# Fitting a minibinder to a phosphopantetheine-binding protein

How does a small protein grip a surface where oily side chains sit among polar and charged ones? Covering the oily groups tends to be favorable, while burying their neighbors without partners is costly. That was the problem posed by our target, a phosphopantetheine-binding protein from Gammaproteobacteria.

The target sequence was: RGYEAPQGETETLLAQIWSDLLQLERVSRHDQFFELGGHSLLAVSLMERMRQEGLEAEVKSLFKHPTLMEYAATTERMEIVL

The 91-residue starting binder was: SEEEEEEITEEELREVLRLLKKAAKILERQRKKDPKYARRIDQSLEYLEEMRDEIREALRGKKRPSPEFRFRIRLARLVLKEYLKYVKKKN

Every structure was computed, and every effect came from a model's score for the predicted interface, with nothing measured. Each mutant was built on the best design so far, the baseline, and compared with it. All swaps were in the binder.

## 1. Y37I + F71L

This mutant was inferior by the score, and the model could not place it reliably. Tyr37, in a loop, had rested on the target's Leu36 and Gly37, and Phe71, in helix 3, on its Arg51. Losing either ring might have mattered.

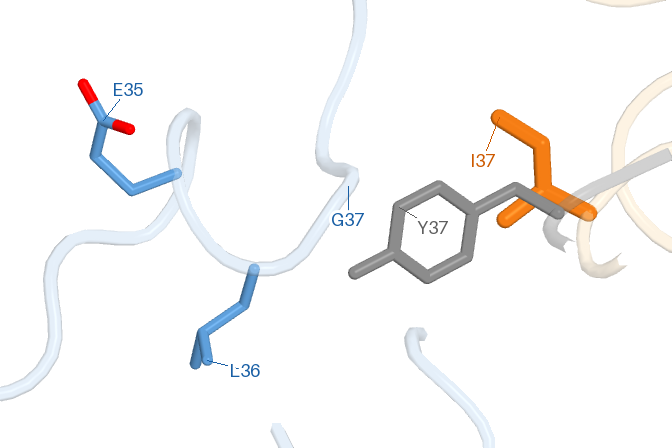
Y37I near target Glu35, Leu36 and Gly37, with the old side chain gray, the new one orange and target residues blue. In every panel, a dashed line is a polar contact in that particular model; a bond that most other predictions lack is treated as absent in the text.

## 2. S44H

Histidine was inferior too, leaving the docking uncertain. Ser44, in helix 2, had hydrogen-bonded to the target's His39, and perhaps a ring was too bulky there.

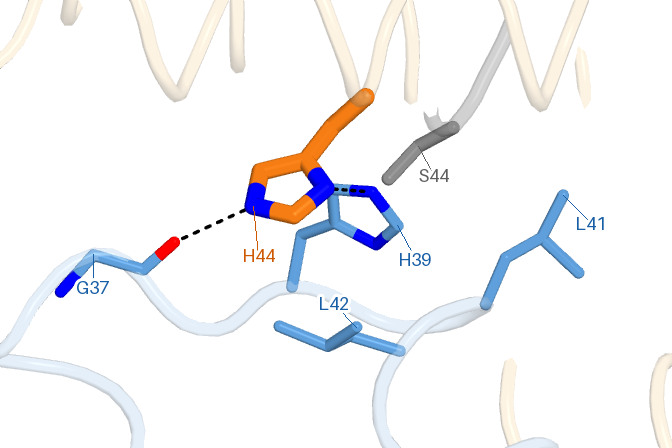
S44H near target Gly37, His39, Leu41 and Leu42.

## 3. Y47D + L48Y + F71R + V79M

By the score, this mutant was superior and became the baseline. Val79 had touched the target's Ala43, Val44 and Val59; the longer, flexible methionine also reached its Ser40, Met47 and Phe63. Tyr48 kept leucine's contact with target Leu41 and added a hydrogen bond to target Ser40. Those gains plausibly outweighed two apparent drawbacks: Asp47 largely gave up tyrosine's hold on that Leu41, and Arg71 put a positive charge beside target Arg51.

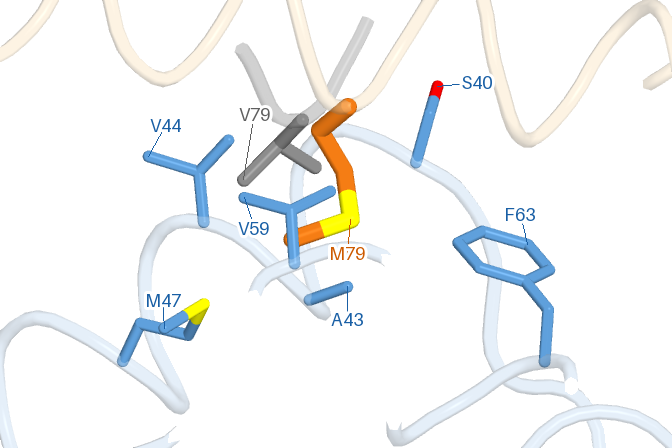
V79M among target Ser40, Ala43, Val44, Met47, Val59 and Phe63.

## 4. R40F

This single swap proved superior and was carried forward. Arg40, in helix 2, had hydrogen-bonded to the backbone of target Leu22 and Leu36. Phenylalanine instead lay against the target's Leu22, Gln23 and Leu42, suggesting that this leucine-rich patch preferred a broad nonpolar face.

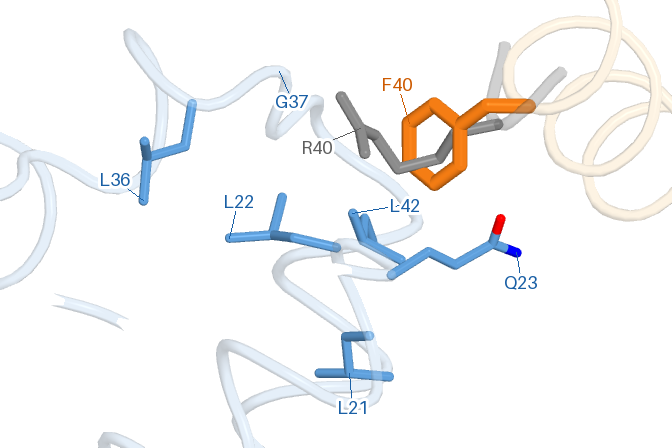
R40F near target Leu22, Gln23, Leu36, Gly37 and Leu42.

## 5. F40L + E82R

Here the mutant was far inferior, with no dependable binding arrangement. Leucine removed the new ring, while arginine reversed a charge that had lain against the target's Val59, Lys60 and Phe63. Repulsion from that lysine was one possible cause.

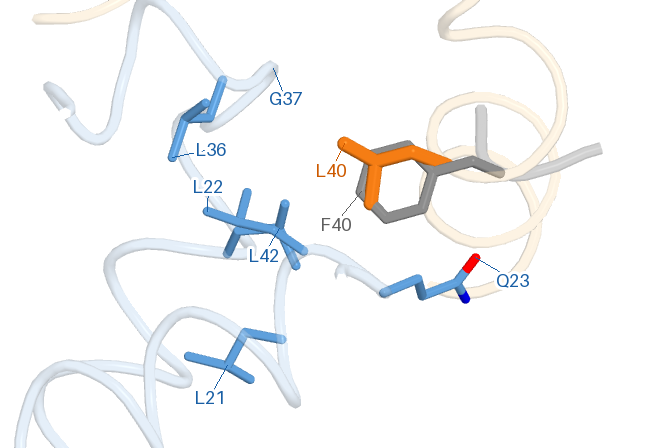
F40L near target Leu22, Gln23, Leu36 and Leu42.

## 6. Y48F + M51E

The score rated this pair far inferior. Phe48 still touched the target's His39 and Leu41 but, without a hydroxyl, lost the hydrogen bonds to its His39 and Ser40. Met51 had also covered target Leu41, which glutamate scarcely reached. A charge probably suited that oily spot poorly.

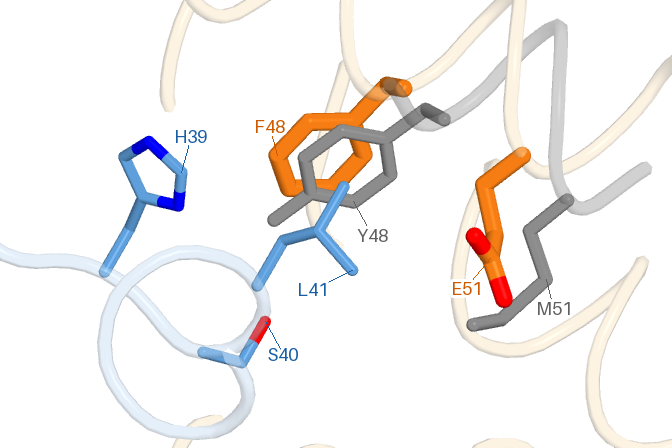
Y48F + M51E near target His39, Ser40 and Leu41.

## 7. S44A + R71N + R72H + E82A

This mutant was also far inferior, and its placement was unresolved. The swaps took away Arg72's salt bridge to target Glu48, Ser44's hydrogen bond to target His39, and the long Glu82 side chain beside target Lys60. Removing Arg71's charge from beside target Arg51 did not compensate.

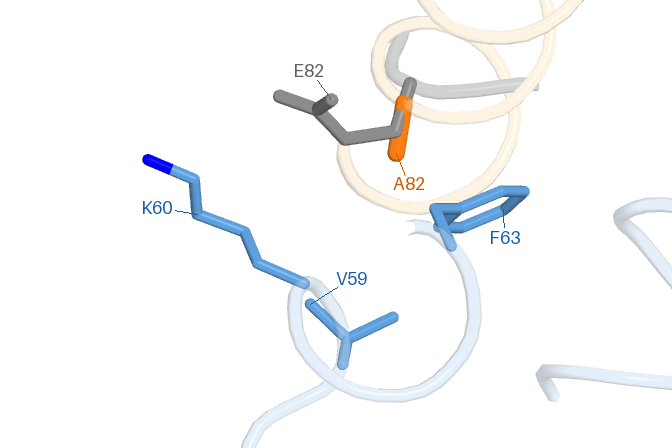
E82A near target Val59, Lys60 and Phe63.

## 8. A23L + L80N

This pair was superior by the score and formed the next baseline. In helix 1, Ala23 had only grazed target Ser40, whereas leucine reached target Leu41. In helix 3, Asn80 stayed against that serine, as Leu80 had, and added a hydrogen bond. Tyr48 lost its bonds to target His39 and Ser40 in this model, so asparagine may have taken over as the serine's partner.

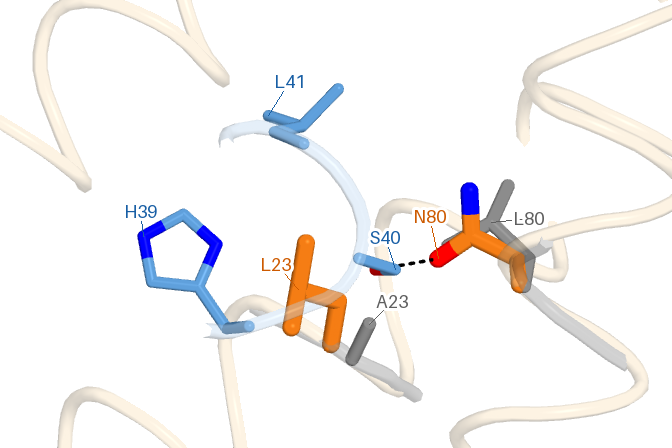
A23L + L80N near target His39, Ser40 and Leu41.

## 9. L75E + L78F

The result was inferior, despite attractive new contacts. Leu75 had covered the target's Val44 and Met47; glutamate left the valine and formed a salt bridge with target Arg51. Phe78 reached the target's Val59, Lys60 and Phe63, where leucine had only brushed the valine. Meanwhile, the binder's Tyr83 and Tyr86 both lost that Phe63, so the new ring may have displaced useful packing.

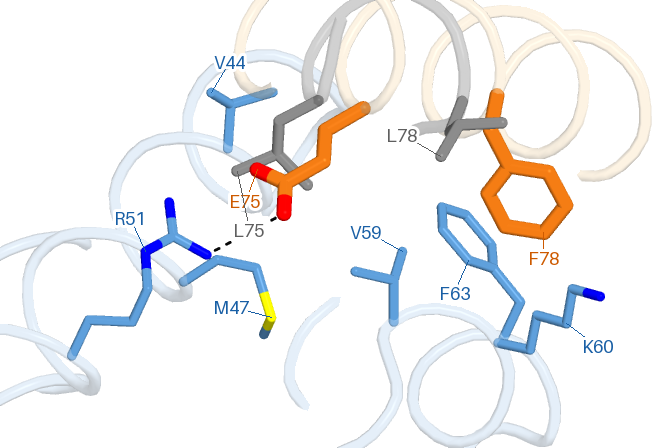
L75E + L78F near target Val44, Met47, Arg51, Val59, Lys60 and Phe63.

## 10. R71I + L75P

Far inferior by the score, this mutant could not be docked convincingly. Isoleucine removed the charge near target Arg51, but proline replaced the leucine covering target Val44 and Met47. Lacking a backbone NH, it may well have disrupted helix 3.

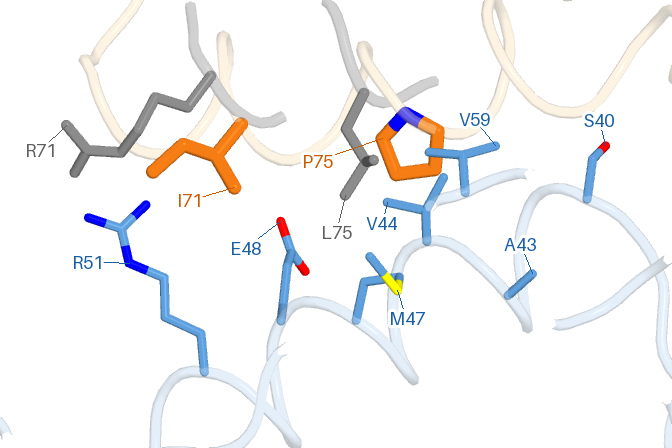
R71I + L75P, laid onto the earlier design's pose, near target Val44, Met47, Glu48 and Arg51.

## 11. Q43R + S44A

These helix 2 swaps were superior together and joined the baseline. Arg43, like the glutamine before it, touched the target only lightly. Ala44 gave up serine's hydrogen bond to target His39 but stayed against the ring, and the binder's Asp47 now supplied a bond, possibly a better one. The binder's Phe40 shifted from target Leu22 to Leu36. Notice that S44A had also appeared in mutant 7, so its context mattered.

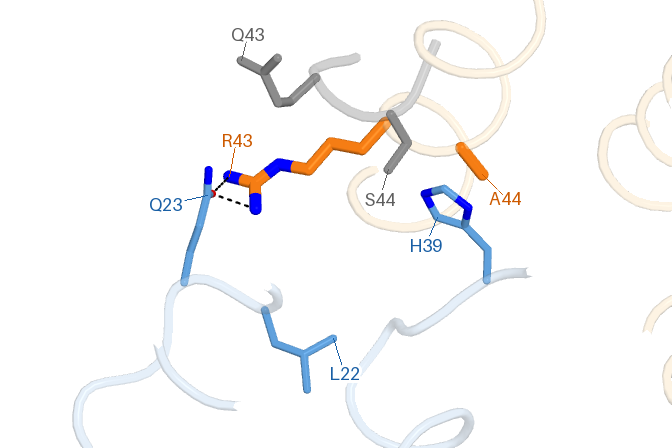
Q43R + S44A near target Leu22, Gln23 and His39.

## 12. I8L + K90Q

The score was essentially unchanged, so the baseline stood. Neither position, one in a loop and one late in helix 3, made lasting contact with the target before or after.

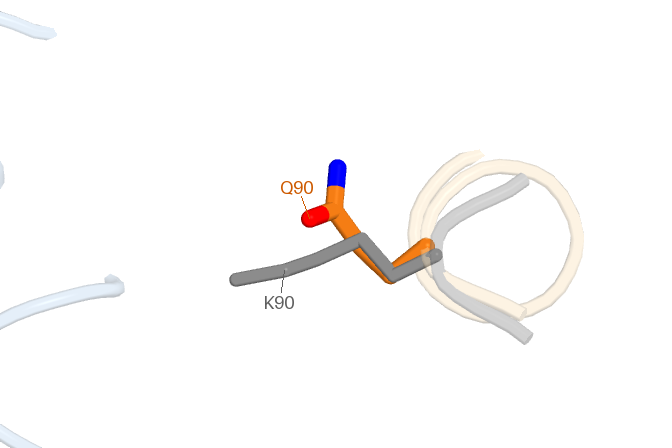
K90Q, with no target residue close enough to draw.

## 13. L23F

This lone swap was far inferior. In the current baseline, Leu23 only skimmed target Ser40, while phenylalanine pressed against the target's His39 and Leu41. However, the binder's Asp47 lost its bond to that histidine, and its Phe40 left target Leu36 and Gly37. The larger ring seemed to gain contact at its neighbors' expense.

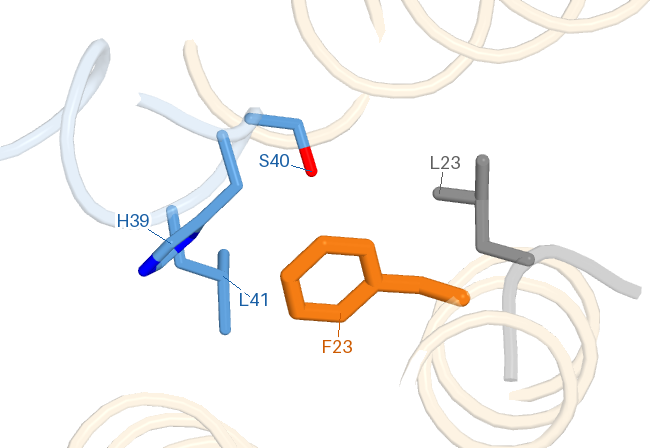
L23F near target His39, Ser40 and Leu41.

## 14. R64P + E68A

This mutant roughly tied with the baseline and was set aside. Both the loop position and the one early in helix 3 stayed clear of the target, which probably explained the tolerance.

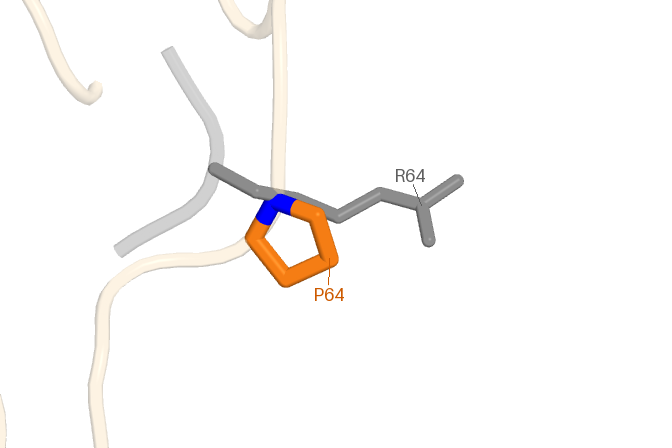
R64P, with no target residue near enough to show.

## 15. R43S + A44G

Shrinking these side chains gave a far inferior mutant. Ser43 lost arginine's light contacts, and Gly44 lacked the methyl group that had rested on target His39. Asp47's bond to that histidine disappeared, as did Tyr48's to target Ser40, which the baseline had regained. Glycine may also have loosened helix 2.

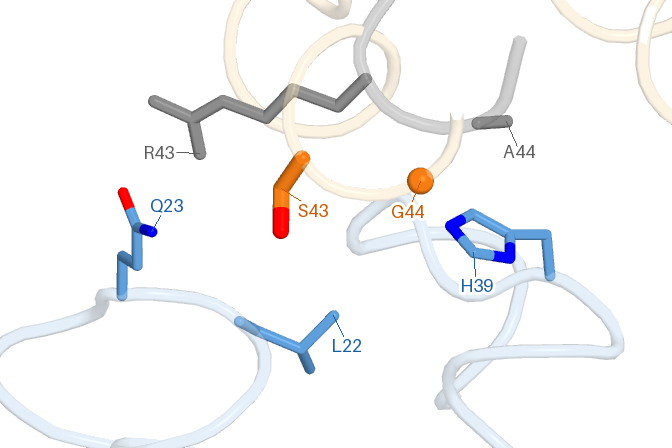
R43S + A44G near target Leu22, Gln23 and His39.

## 16. K33R

The score hardly moved, and lysine stayed. This helix 1 swap kept a positive charge away from the target. A hydrogen bond appeared between the binder's Arg72 and target Ser45, without evident benefit.

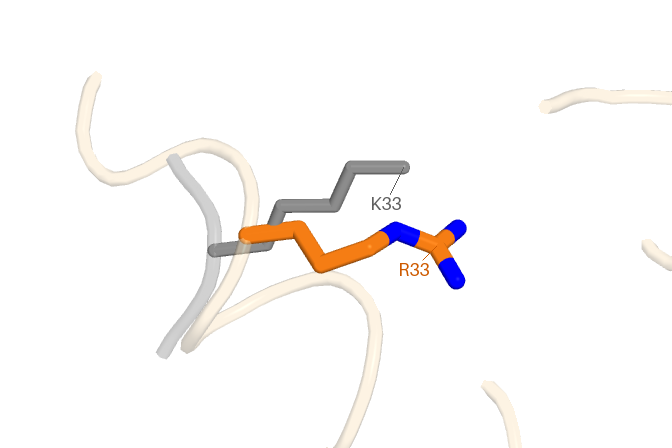
K33R, with no target residue within drawing distance.

## 17. F40W + A76S

This pair came out about level and was not kept. Tryptophan covered the target's Leu36 and Gly37 just as phenylalanine had, suggesting that either ring could serve. Ser76, like alanine, only brushed target Leu41 and Val44.

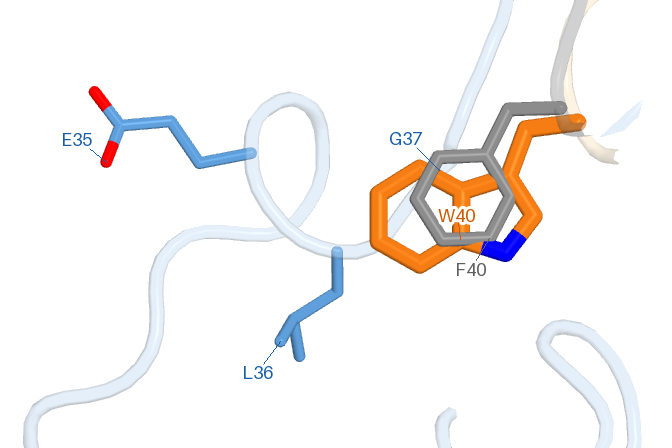
F40W near target Glu35, Leu36 and Gly37.

## 18. F40Q + Y48F + L78F + M79Q

The mutant was far inferior, and no trustworthy complex emerged. Glutamines replaced Phe40 and Met79, two nonpolar contacts with the target. Position 48 lost the hydroxyl that bonded to target Ser40, and position 78 grew beside target Val59. The blame could not be divided among them.

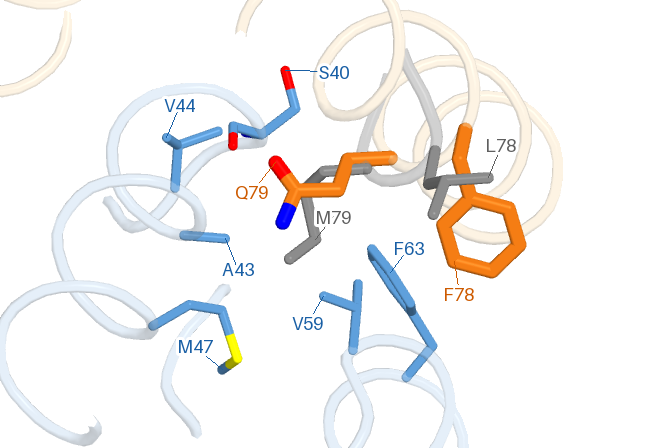
L78F + M79Q near target Ala43, Val44, Met47, Val59 and Phe63.

## 19. F40H + Y48A

By the score, this pair was far inferior. His40 traded phenylalanine's contacts with target Leu36 and Gly37 for Leu22 and Gln23, hydrogen-bonding to the Leu22 backbone. Ala48 lost tyrosine's bond to target Ser40 and most of its contact with target Leu41. One new hydrogen bond apparently could not repay those losses.

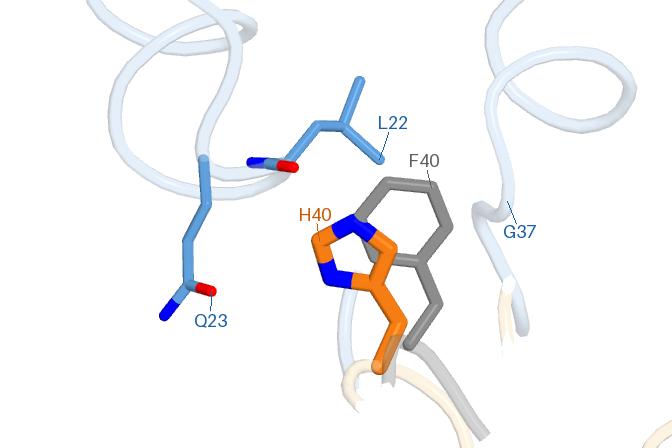
F40H, with the old binder laid onto the new pose, near target Leu22, Gln23 and Gly37.

## What this target wanted

The best design was mutant 11, carrying A23L + R40F + Q43R + S44A + Y47D + L48Y + F71R + V79M + L80N. It was far superior to the start by the score, with a confidently predicted interface.

Its sequence was: SEEEEEEITEEELREVLRLLKKLAKILERQRKKDPKYARFIDRALEDYEEMRDEIREALRGKKRPSPEFRRRIRLARLMNKEYLKYVKKKN

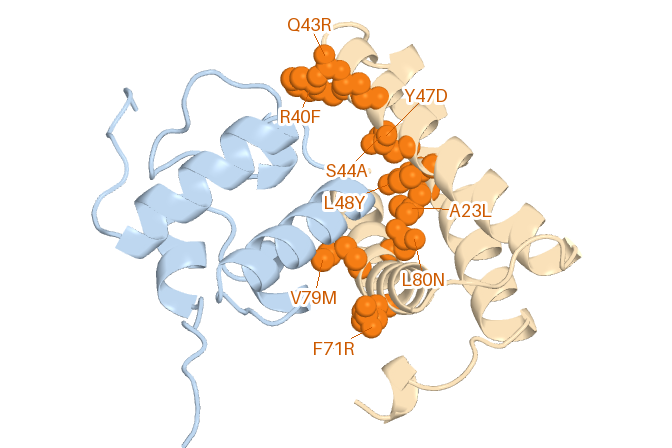
The final complex, with the target pale blue, the binder pale orange and side chains that differ from the start as orange spheres.

On helix 2, the predictions favored a large aromatic at 40 over the target's Leu36 and Gly37, the only gain traced to a single swap. They also favored a small alanine at 44 and a hydrogen-bonding aspartate at 47 against target His39, with Tyr48 and Met51 covering target Leu41.

On helix 3, they favored nonpolar Leu75 and Met79 over the target's Val44 and Met47, Asn80 bonding to its Ser40, and Arg72 pairing with its Glu48. Glu82 lay beside target Lys60, while Tyr83 and Tyr86, never varied, covered target Phe34 and Phe63.

The predictions argued against rings at binder positions 23 and 44 and, less certainly because the swaps came in groups, against a ring at 78, glycine at 44, proline at 75, and polar replacements at 51, 75 and 79. Extra contacts came with no predicted gain when established ones were lost around them.